Designing an antibody against a basic helical face of ribosomal protein bS20

A helical surface crowded with lysine and arginine poses an awkward chemical problem. These side chains are long and flexible, and their charged tips are comfortable in water, so a binder must replace the water it strips away while also fitting against their hydrocarbon stems. The target here, small ribosomal subunit protein bS20 from Verrucomicrobiota, presents such a surface to an antibody Fv. All structures and binding effects described here come from computation, with none measured in an experiment.

Target sequence: MANTKASLKDIRQIEKRTEHNKQVRSRLKTLARKVKAARATGDSDQAKSAARDYIAASDKAAKSSIIHPNKANRHKASVSDLVR

Starting antibody: VH: QVQLQESGPELVKPGASVKISCKASGYTFTDSGNSWVKQSNGKSLEWIGIIWIDDDEINYNQKFKGKATLTVDQASSTAYMQLNSLTSEDSAVYYCVRTEENDEYLQYWGQGTTLTVSS VL: DIVLTQSPSSIYASLGERVTLTCKASQDINNQLNWFQQKPGKSPKTLIYRASSLMDGVPSRFSGGGSGQDYSLTISSLEFEDIGIYYCLQLYNMRYTFGGGTRLEIK

Here is the predicted structure of the unmutated complex.
């Protein structure tokens, strides 16, 4: 099997997409932690603000096909008490 | 196959310090949190804290601030917990635990490290 | 701190019997509850997360339910290998707390 210039370009594009997807997933983890930290302090406004950010980031990640829509729905369910 | 291998049992004197290690294999170490859990008298469970491997963020149970210090060595895929100023109340089994990347469950548990503090 | 109260403290049941354990939280924890099992002399093993989602490899006779403050773990048909202590855990906030456990024995 021979690599062509098109094949090498495809490899580079896969690497760039992989790094972007990793950064999106890392941000989702950070936002989930922020919600739980705010819940522990009892600062209701901060917890609600973090929950809205987490929902928005989850929806965006699902729209970009970085996470499955079912996973985004589970993320939103985990903070649903803060946005009712 | 996921494994969390803790260091062996420790017998120490009051006032000493101990450092328990937890070597991880079979998963991407940097994608998770590493929690530590104390089990006293074979029943009572207390969460000590978590260290998030990718950004070194640490959350301690306030009861254990000053008692426990959590660190990681990414190169060796090893988490550490140091316990300071030991008393007999620190005698327990200590578990390292992989915490799922979105912080939804305690996923994999080590075999436990028995710490005995006696004079 | 969120207190988790498990009941009963001990269950003695026959093989094949349906067994239900309960975990009550001192506040609404929005289904952020794990169940785990500790067999005698062994490390804990997580069975259920998000109150009702089964971990891979956990037998289908285990199920979780409830919401708000009131949660349950059900074993539809008790087997000998199910002997041990069952704990609930809340991860609703960054101050994780555990229940006191329910000990399950075969008659």
């Amino acid at each position: 099997m021979a690599n062509t210039k098109a094949s090498l370009k495809d490899i580079r594009q896969i690497e760039k997409r992989t790094e972007h997807n990793k950064q999106v997933r890392s941000r989702l983890k950070t936002l989930a932690r922020k919600v739980k930290a705010a819940r522990a302090t009892g600062d209701s406004d901060q917890a609600k603000s973090a929950a809205r950010d987490y929902i928005a980031a989850s929806d965006k990640a699902a729209k970009s096909s970085i996470i499955h829509p079912n996973k985004a729905n589970r993320h939103k369910a985990s903070v649903s008490d803060l946005v009712r | 196959q996921v494994q969390l291998q803790e260091s062996g049992p420790e017998l120490v004197k009051p006032g000493a310090s101990v450092k328990i290690s937890c070597k991880a294999s079979g998963y991407t170490f940097t994608d998770s949190g590493n929690s530590w859990v104390k089990q006293s008298n074979g029943k009572s469970l207390e969460w000590i804290g978590i260290i998030w491997i990718d950004d070194d963020e640490i959350n301690y149970n306030q009861k254990f601030k000053g008692k426990a210090t959590l660190t990681v060595d990414q190169a060796s895929s090893t988490a550490y917990m140091q316990l300071n100023s030991l008393t007999s109340e620190d005698s327990a089994v200590y578990y390292c635990v992989r915490t799922e990347e979105n912080d939804e469950y305690l996923q994999y548990w080590g075999q436990g490290t028995t710490l005995t503090v006696s004079s | 701190d969120i207190v988790l109260t498990q009941s009963p403290s001990s269950i003695y049941a026959s093989l094949g019997e349906r067994v239900t354990l309960t975990c009550k939280a001192s506040q609404d924890i929005n289904n952020q509850l794990n169940w785990f099992q500790q067999k005698p002399g062994k490390s804990p093993k997580t069975l259920i997360y998000r109150a009702s989602s089964l971990m891979d490899g956990v037998p289908s006779r285990f199920s979780g339910g409830g919401s708000g403050q009131d949660y349950s773990l059900t074993i539809s048909s008790l087997e000998f290998e199910d002997i041990g202590i069952y704990y609930c855990l809340q991860l609703y906030n960054m101050r994780y707390t555990f229940g006191g456990g329910t000990r399950l024995e075969i008659k």

Antibody residues carry the prefix HC for the heavy chain or LC for the light chain, and residues without a prefix belong to the target. Numbering runs sequentially along each chain.

In the starting model, the second heavy-chain binding loop, CDR-H2, brings acidic side chains to target K29 and R33. CDR-H3 reaches K29 and K36, while the light chain covers the helix from R33 to A40 and a second stretch from R74 to D81. Each variant is compared with the baseline, meaning the best design so far.

1. HC N102L with LC Y92L is predicted to bind far worse. In the baseline, HC N102 in CDR-H3 only grazes target K29, A32, K71 and H75. LC Y92 in CDR-L3 does more: it lies against R39 and D81, hydrogen-bonds to D81, and bonds to R39 through its backbone. The variant has no reliable modelled position on the target, so its new contacts are unknown. Leucine lacks tyrosine's ring and hydroxyl, a plausible cost, but the two swaps cannot be separated.

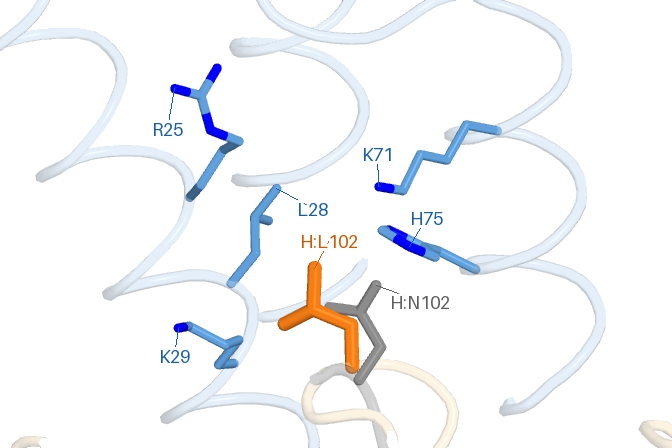
HC N102L is overlaid on the baseline pose near target L28, K29, K71 and H75, with the old side chain gray, the new one orange and target residues blue. Here and below, any dashes link polar atoms that lie close in one sampled model; the text goes by what most predictions agree on, which may be fewer bonds.

2. Pairing HC W52K with LC Y92W sends computed binding sharply down. HC W52 rests against target R33, and lysine would replace that aromatic face with a like charge. Tryptophan at LC 92 keeps a ring, but it is bulkier and has no hydroxyl to offer D81. Either change could explain why the model finds no convincing complex.

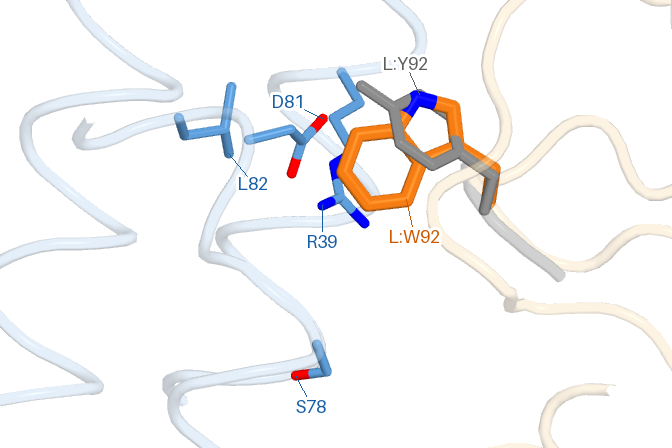
LC Y92W is overlaid on the baseline pose beside target R39, S78, D81 and L82.

3. LC M94Q is predicted to be harmless, ranking about level with the baseline. The methionine, in CDR-L3, leans on target R33 and K36 and shares a backbone-to-backbone hydrogen bond with K36. Glutamine keeps that bond and touches K36 and A37, while LC N30 gains a hydrogen bond to S80. The main chain may matter more here than methionine's particular contacts. With no clear gain, the swap is not kept.

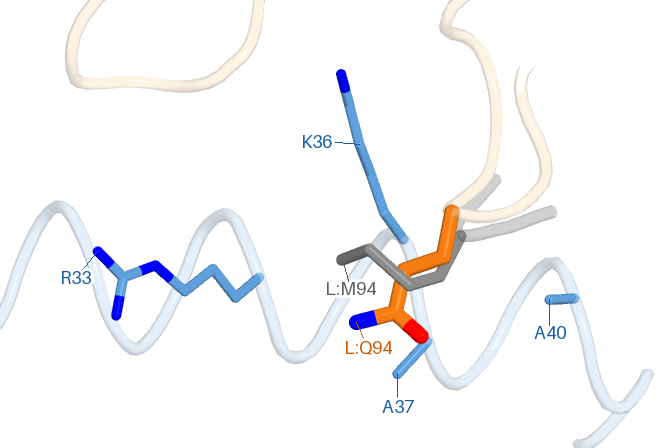
LC M94Q is shown with target R33, K36, A37 and A40.

4. With LC N30Y and LC M94Q together, predicted affinity is far lower. LC N30, in CDR-L1, hydrogen-bonds to the backbone of target A77 and S78, and both touches and bonds to D81. A large phenol is unlikely to reproduce the geometry of that compact amide, and no dependable pose emerges. Since LC M94Q alone changes little, suspicion falls on the tyrosine.

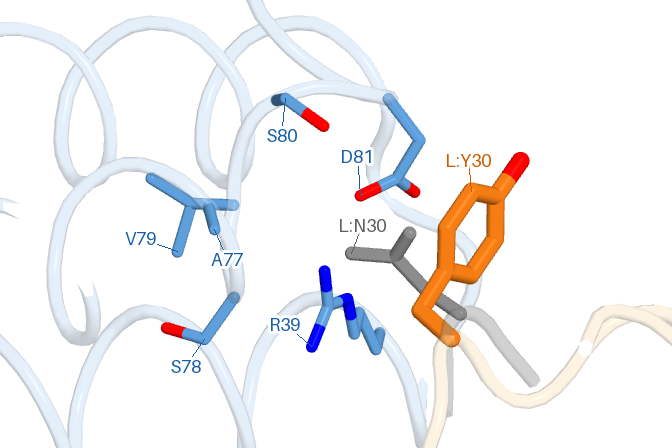
LC N30Y appears beside target R39 and the stretch from A77 to D81.

5. LC N30K on its own ranks far lower. A lysine near target D81 might seem to promise a salt bridge, yet the model cannot place this antibody with confidence. The likely reason is that asparagine's short amide reaches the backbone of A77 and S78 as well as D81, an arrangement that a long chain with a charged tip cannot copy.

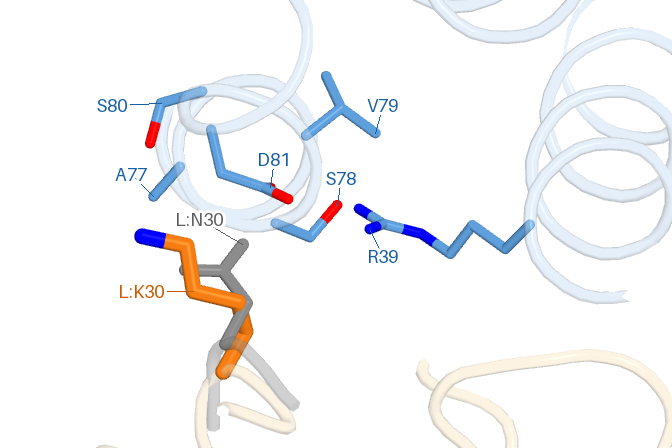
LC N30K is drawn with target R39, A77, S78, S80 and D81.

6. HC D31N is predicted to be very harmful. This CDR-H1 aspartate merely brushes target K29, and the asparagine makes no lasting contact. However, the antibody shifts, and HC D103 loses its salt bridge, backbone hydrogen bond and packing with K36. Local contacts do not explain so large an effect. One possibility is that the negative charge helps orient the antibody against this basic surface from a distance.

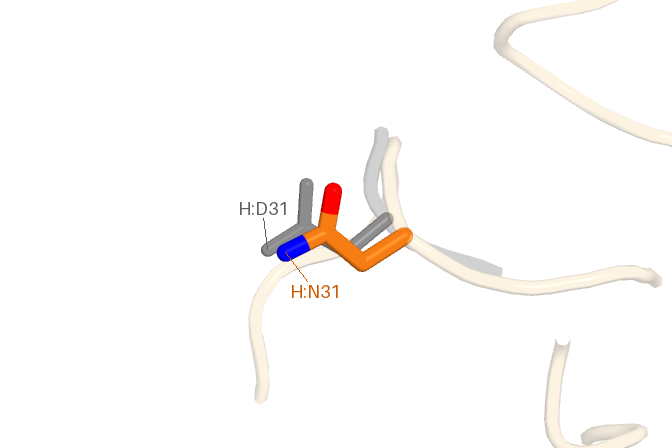
HC D31N is shown with the baseline antibody laid onto the variant's pose, and no target residue near enough to draw.

7. Computed binding stays about the same with HC N102A. Asparagine's faint contacts with target K29, A32, K71 and H75 give way to a hydrogen bond from the alanine's backbone to K36. The amide side chain therefore seems to contribute little. The starting design remains the baseline.

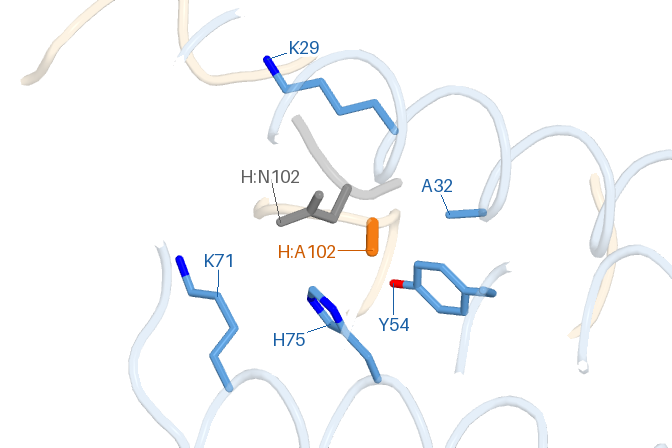
HC N102A is shown among target K29, A32, Y54, K71 and H75.

8. The variant carrying HC D54E and LC N93K is predicted to bind much worse. HC D54 forms a salt bridge with target K29, and the longer glutamate pairs with both K29 and K71, but in a different binding pose. Meanwhile, LC N93 sits against R39 and A40, whereas lysine holds no steady contact, perhaps because R39 repels it. Neither swap is isolated, but an added salt bridge evidently need not improve the whole interface.

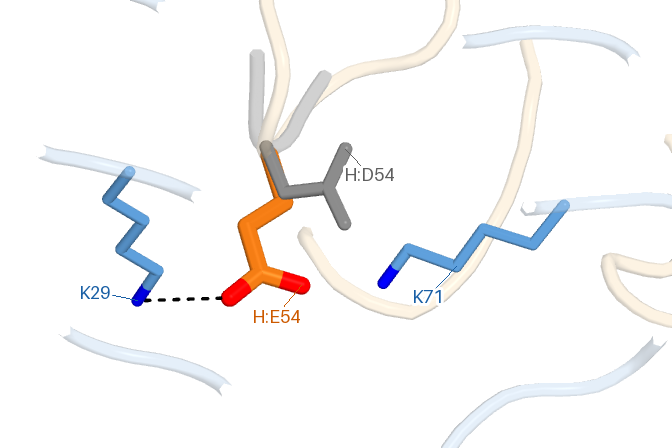
HC D54E appears with target K29 and K71, with the baseline antibody laid onto the variant's pose.

9. LC Y92E leaves predicted affinity far lower. Glutamate could in principle pair with target R39, but the tyrosine it replaces also contacts the acidic D81. The swap probably exchanges ring packing and a hydrogen bond for repulsion, and it yields no trustworthy pose. Even a basic target has spots that do not suit an acid.

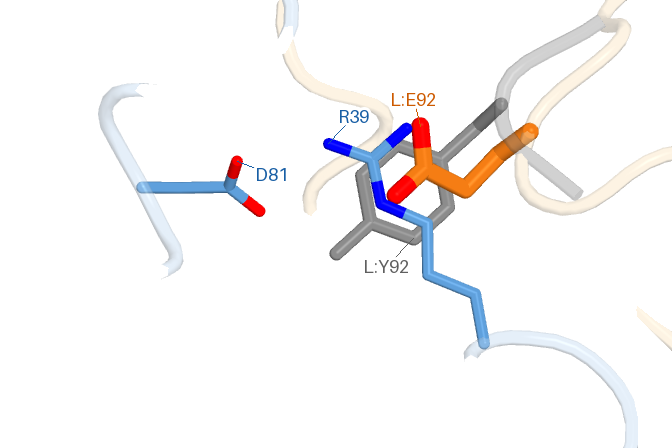
LC Y92E is overlaid on the baseline pose next to target R39 and D81.

10. HC N102I plus HC E104K ranks far below the baseline. Both original CDR-H3 residues touch the target only lightly, with HC E104 lying near K36 and H75. The variant cannot be placed reliably, so contacts offer little explanation. Reversing a charge beside K36 is a reasonable suspect, although the branched isoleucine could also disturb the loop.

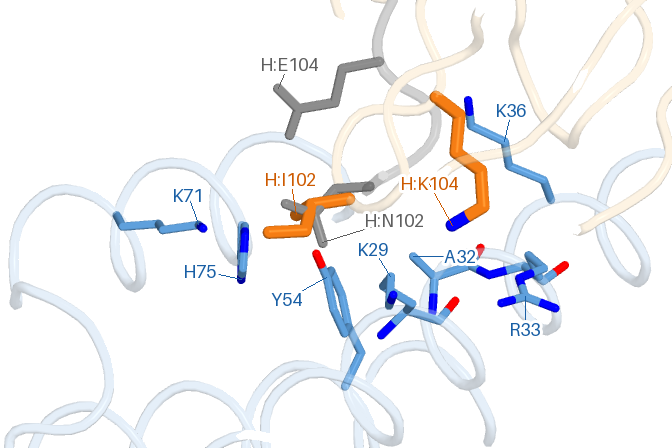
HC N102I and HC E104K are overlaid on the baseline pose near target K29, R33, K36, K71 and H75.

11. Under LC Y92P, computed binding goes down steeply. Proline removes the aromatic surface that meets target R39 and D81, along with the hydroxyl. It also constrains the main chain at a position whose backbone bonds to R39. No clear pose remains to show which change matters most.

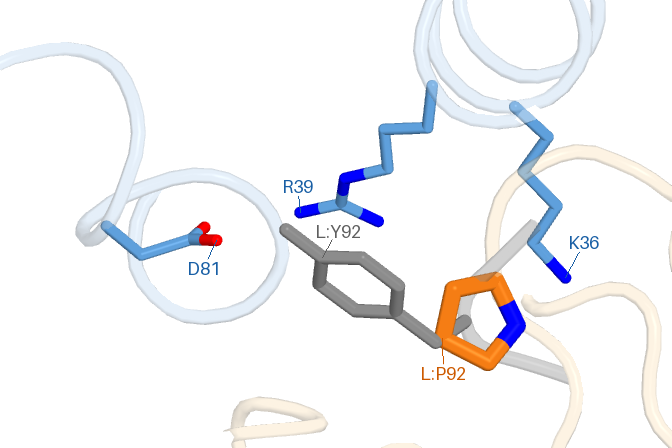
LC Y92P is overlaid on the baseline pose with target K36, R39 and D81.

12. Combining HC D55G with LC N30Y is predicted to be strongly harmful. Glycine cannot make the salt bridge from HC D55 to target R33, and tyrosine again replaces the amide that bonds to A77, S78 and D81. The modelled complex is too uncertain to interpret. The result fits the earlier swaps at LC 30, so it says little about HC D55 alone.

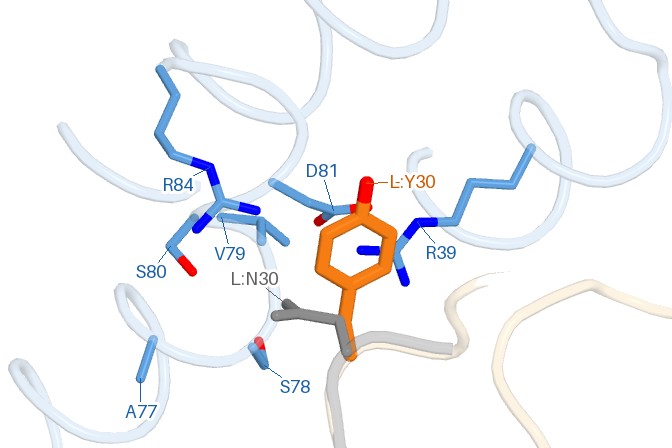
LC N30Y is overlaid on the baseline pose near target R39, A77 through D81, and R84.

13. LC M94A is predicted to bind better. Alanine gives up methionine's contact with target R33 but retains both the backbone hydrogen bond and the packing with K36. No new contact at this position accounts for the gain. A methyl group may let the two backbones meet without the cost of accommodating a long, flexible side chain, which would also fit glutamine's tie with methionine. This variant becomes the baseline.

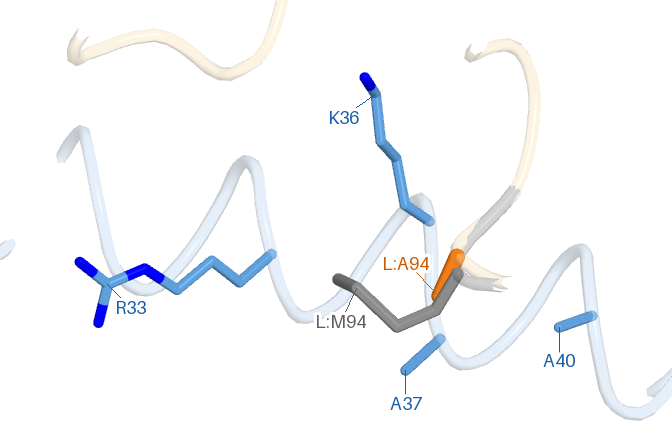
LC M94A is shown with target R33, K36, A37 and A40.

14. Predicted affinity is much lower for HC N102D with LC A94Q. In the new baseline, HC N102 rests on target H75. Aspartate instead forms salt bridges with R25 and K71 and a backbone bond with H68, as the antibody shifts. LC Q94 loses the hold on K36 and only skims N70. HC D103 also loses its backbone bond and packing with K36, and HC D54 loses a salt bridge that it makes with R33 in the baseline. The new acid may draw the loop toward other basic residues, though the glutamine may share the blame.

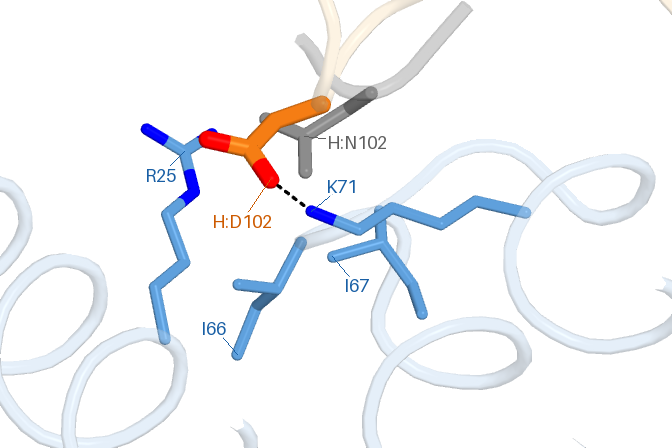
HC N102D appears with target R25, I66, I67 and K71, with the baseline antibody laid onto the variant's pose.

15. HC N102M together with HC E104Y ranks lower. Methionine extends the contact at target H75 to L28 and K29. Tyrosine, replacing a loosely engaged glutamate, lies against R33 and K36 and bonds to the backbone of R33. HC E101 also gains a salt bridge with K29. Against these gains, HC D103 loses its backbone bond, packing and salt bridge with K36. That loss, along with the removal of a negative charge, may outweigh the added packing.

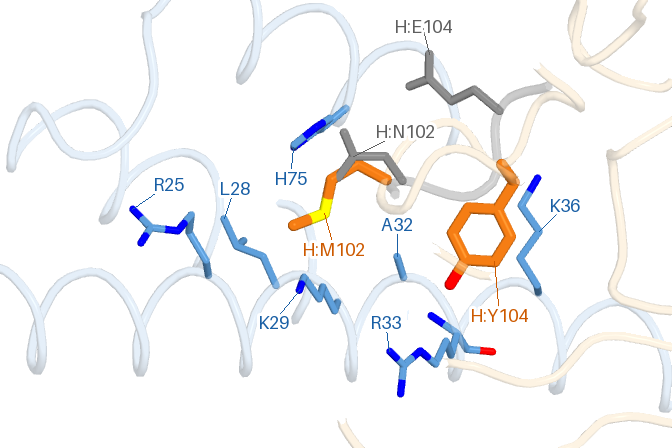
HC N102M and HC E104Y are drawn with target L28, K29, R33, K36 and H75.

16. With HC N102L and LC Y92K, computed binding falls a long way. The baseline contacts at stake are those of HC N102 with target H75 and of LC Y92 with R39 and D81, and the variant gives no credible pose. Lysine would remove the ring and put a positive charge beside R39. The single swaps at LC 92 suggest that losing tyrosine is enough to explain the drop, leaving leucine's own effect unknown.

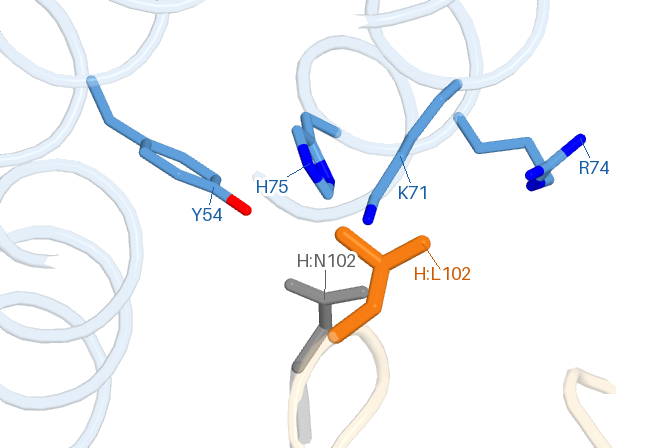
HC N102L is overlaid on the baseline pose beside target Y54, K71, R74 and H75.

17. HC N102F with LC L91S gives higher predicted affinity. Where asparagine rests on target H75, phenylalanine spreads across L28, K29, Y54, K71 and H75. Its ring plausibly suits this patch of leucine, aromatic groups and lysine stems. Serine at LC 91 preserves leucine's backbone hydrogen bond to K36. Nearby, HC E101 moves its salt bridge from K71 to K29, and HC E104 settles against K36. HC D103 loses its packing and salt bridge with K36 but, unlike in variant 15, keeps its backbone bond. The ring is an attractive explanation, although neither swap is tested alone. Both are carried forward.

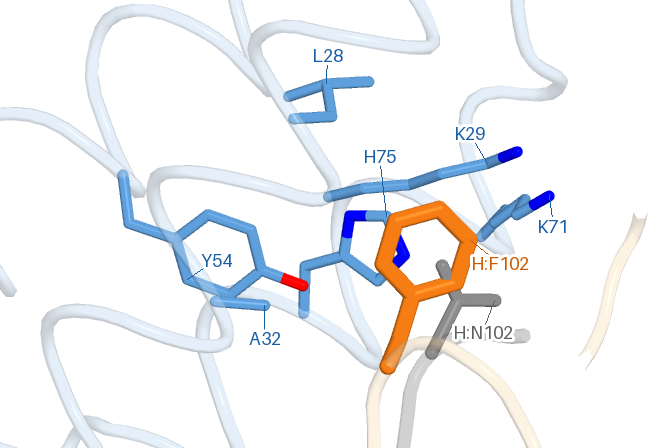
HC N102F is shown among target L28, K29, A32, Y54, K71 and H75.

The best design overall is variant 17, which carries HC N102F, LC L91S and LC M94A. It is predicted to bind better than the starting antibody, and its interface is modelled with confidence.

Final antibody: VH: QVQLQESGPELVKPGASVKISCKASGYTFTDSGNSWVKQSNGKSLEWIGIIWIDDDEINYNQKFKGKATLTVDQASSTAYMQLNSLTSEDSAVYYCVRTEEFDEYLQYWGQGTTLTVSS VL: DIVLTQSPSSIYASLGERVTLTCKASQDINNQLNWFQQKPGKSPKTLIYRASSLMDGVPSRFSGGGSGQDYSLTISSLEFEDIGIYYCLQSYNARYTFGGGTRLEIK

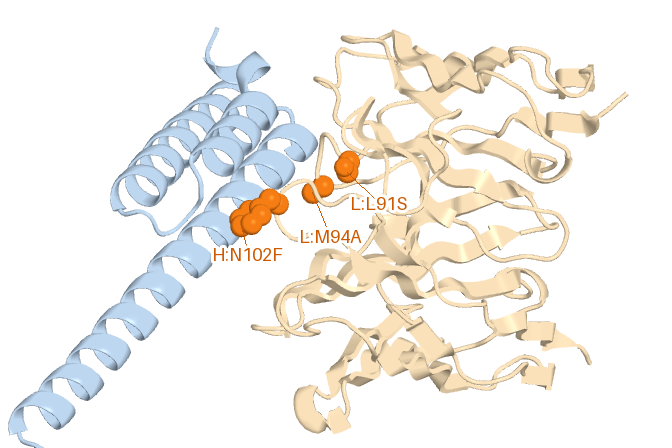
The whole final complex is shown with the target pale blue, the antibody pale orange, and the side chains of HC F102, LC S91 and LC A94 as orange spheres.

For this target, the predictions favor an acidic heavy-chain surface facing K29 and R33. HC D54, HC D55, HC E57 and HC E101 supply the salt bridges, HC W52 lays a ring against R33, and even the peripheral HC D31 is worth keeping. On the light chain they favor a small amide at LC 30 for the stretch from A77 to D81, and tyrosine at LC 92 to span R39 and D81. Every variant that replaces either residue ranks far lower.

Target K36 is held by backbone hydrogen bonds from HC 103, LC 91 and LC 94, and a small side chain is preferred at LC 94. The patch around L28, Y54 and H75 accepts a phenyl ring at HC 102, at least alongside serine at LC 91. The predictions argue against adding lysine to these loops, placing an acid beside D81, or accepting new contacts at the price of the backbone bonds to K36.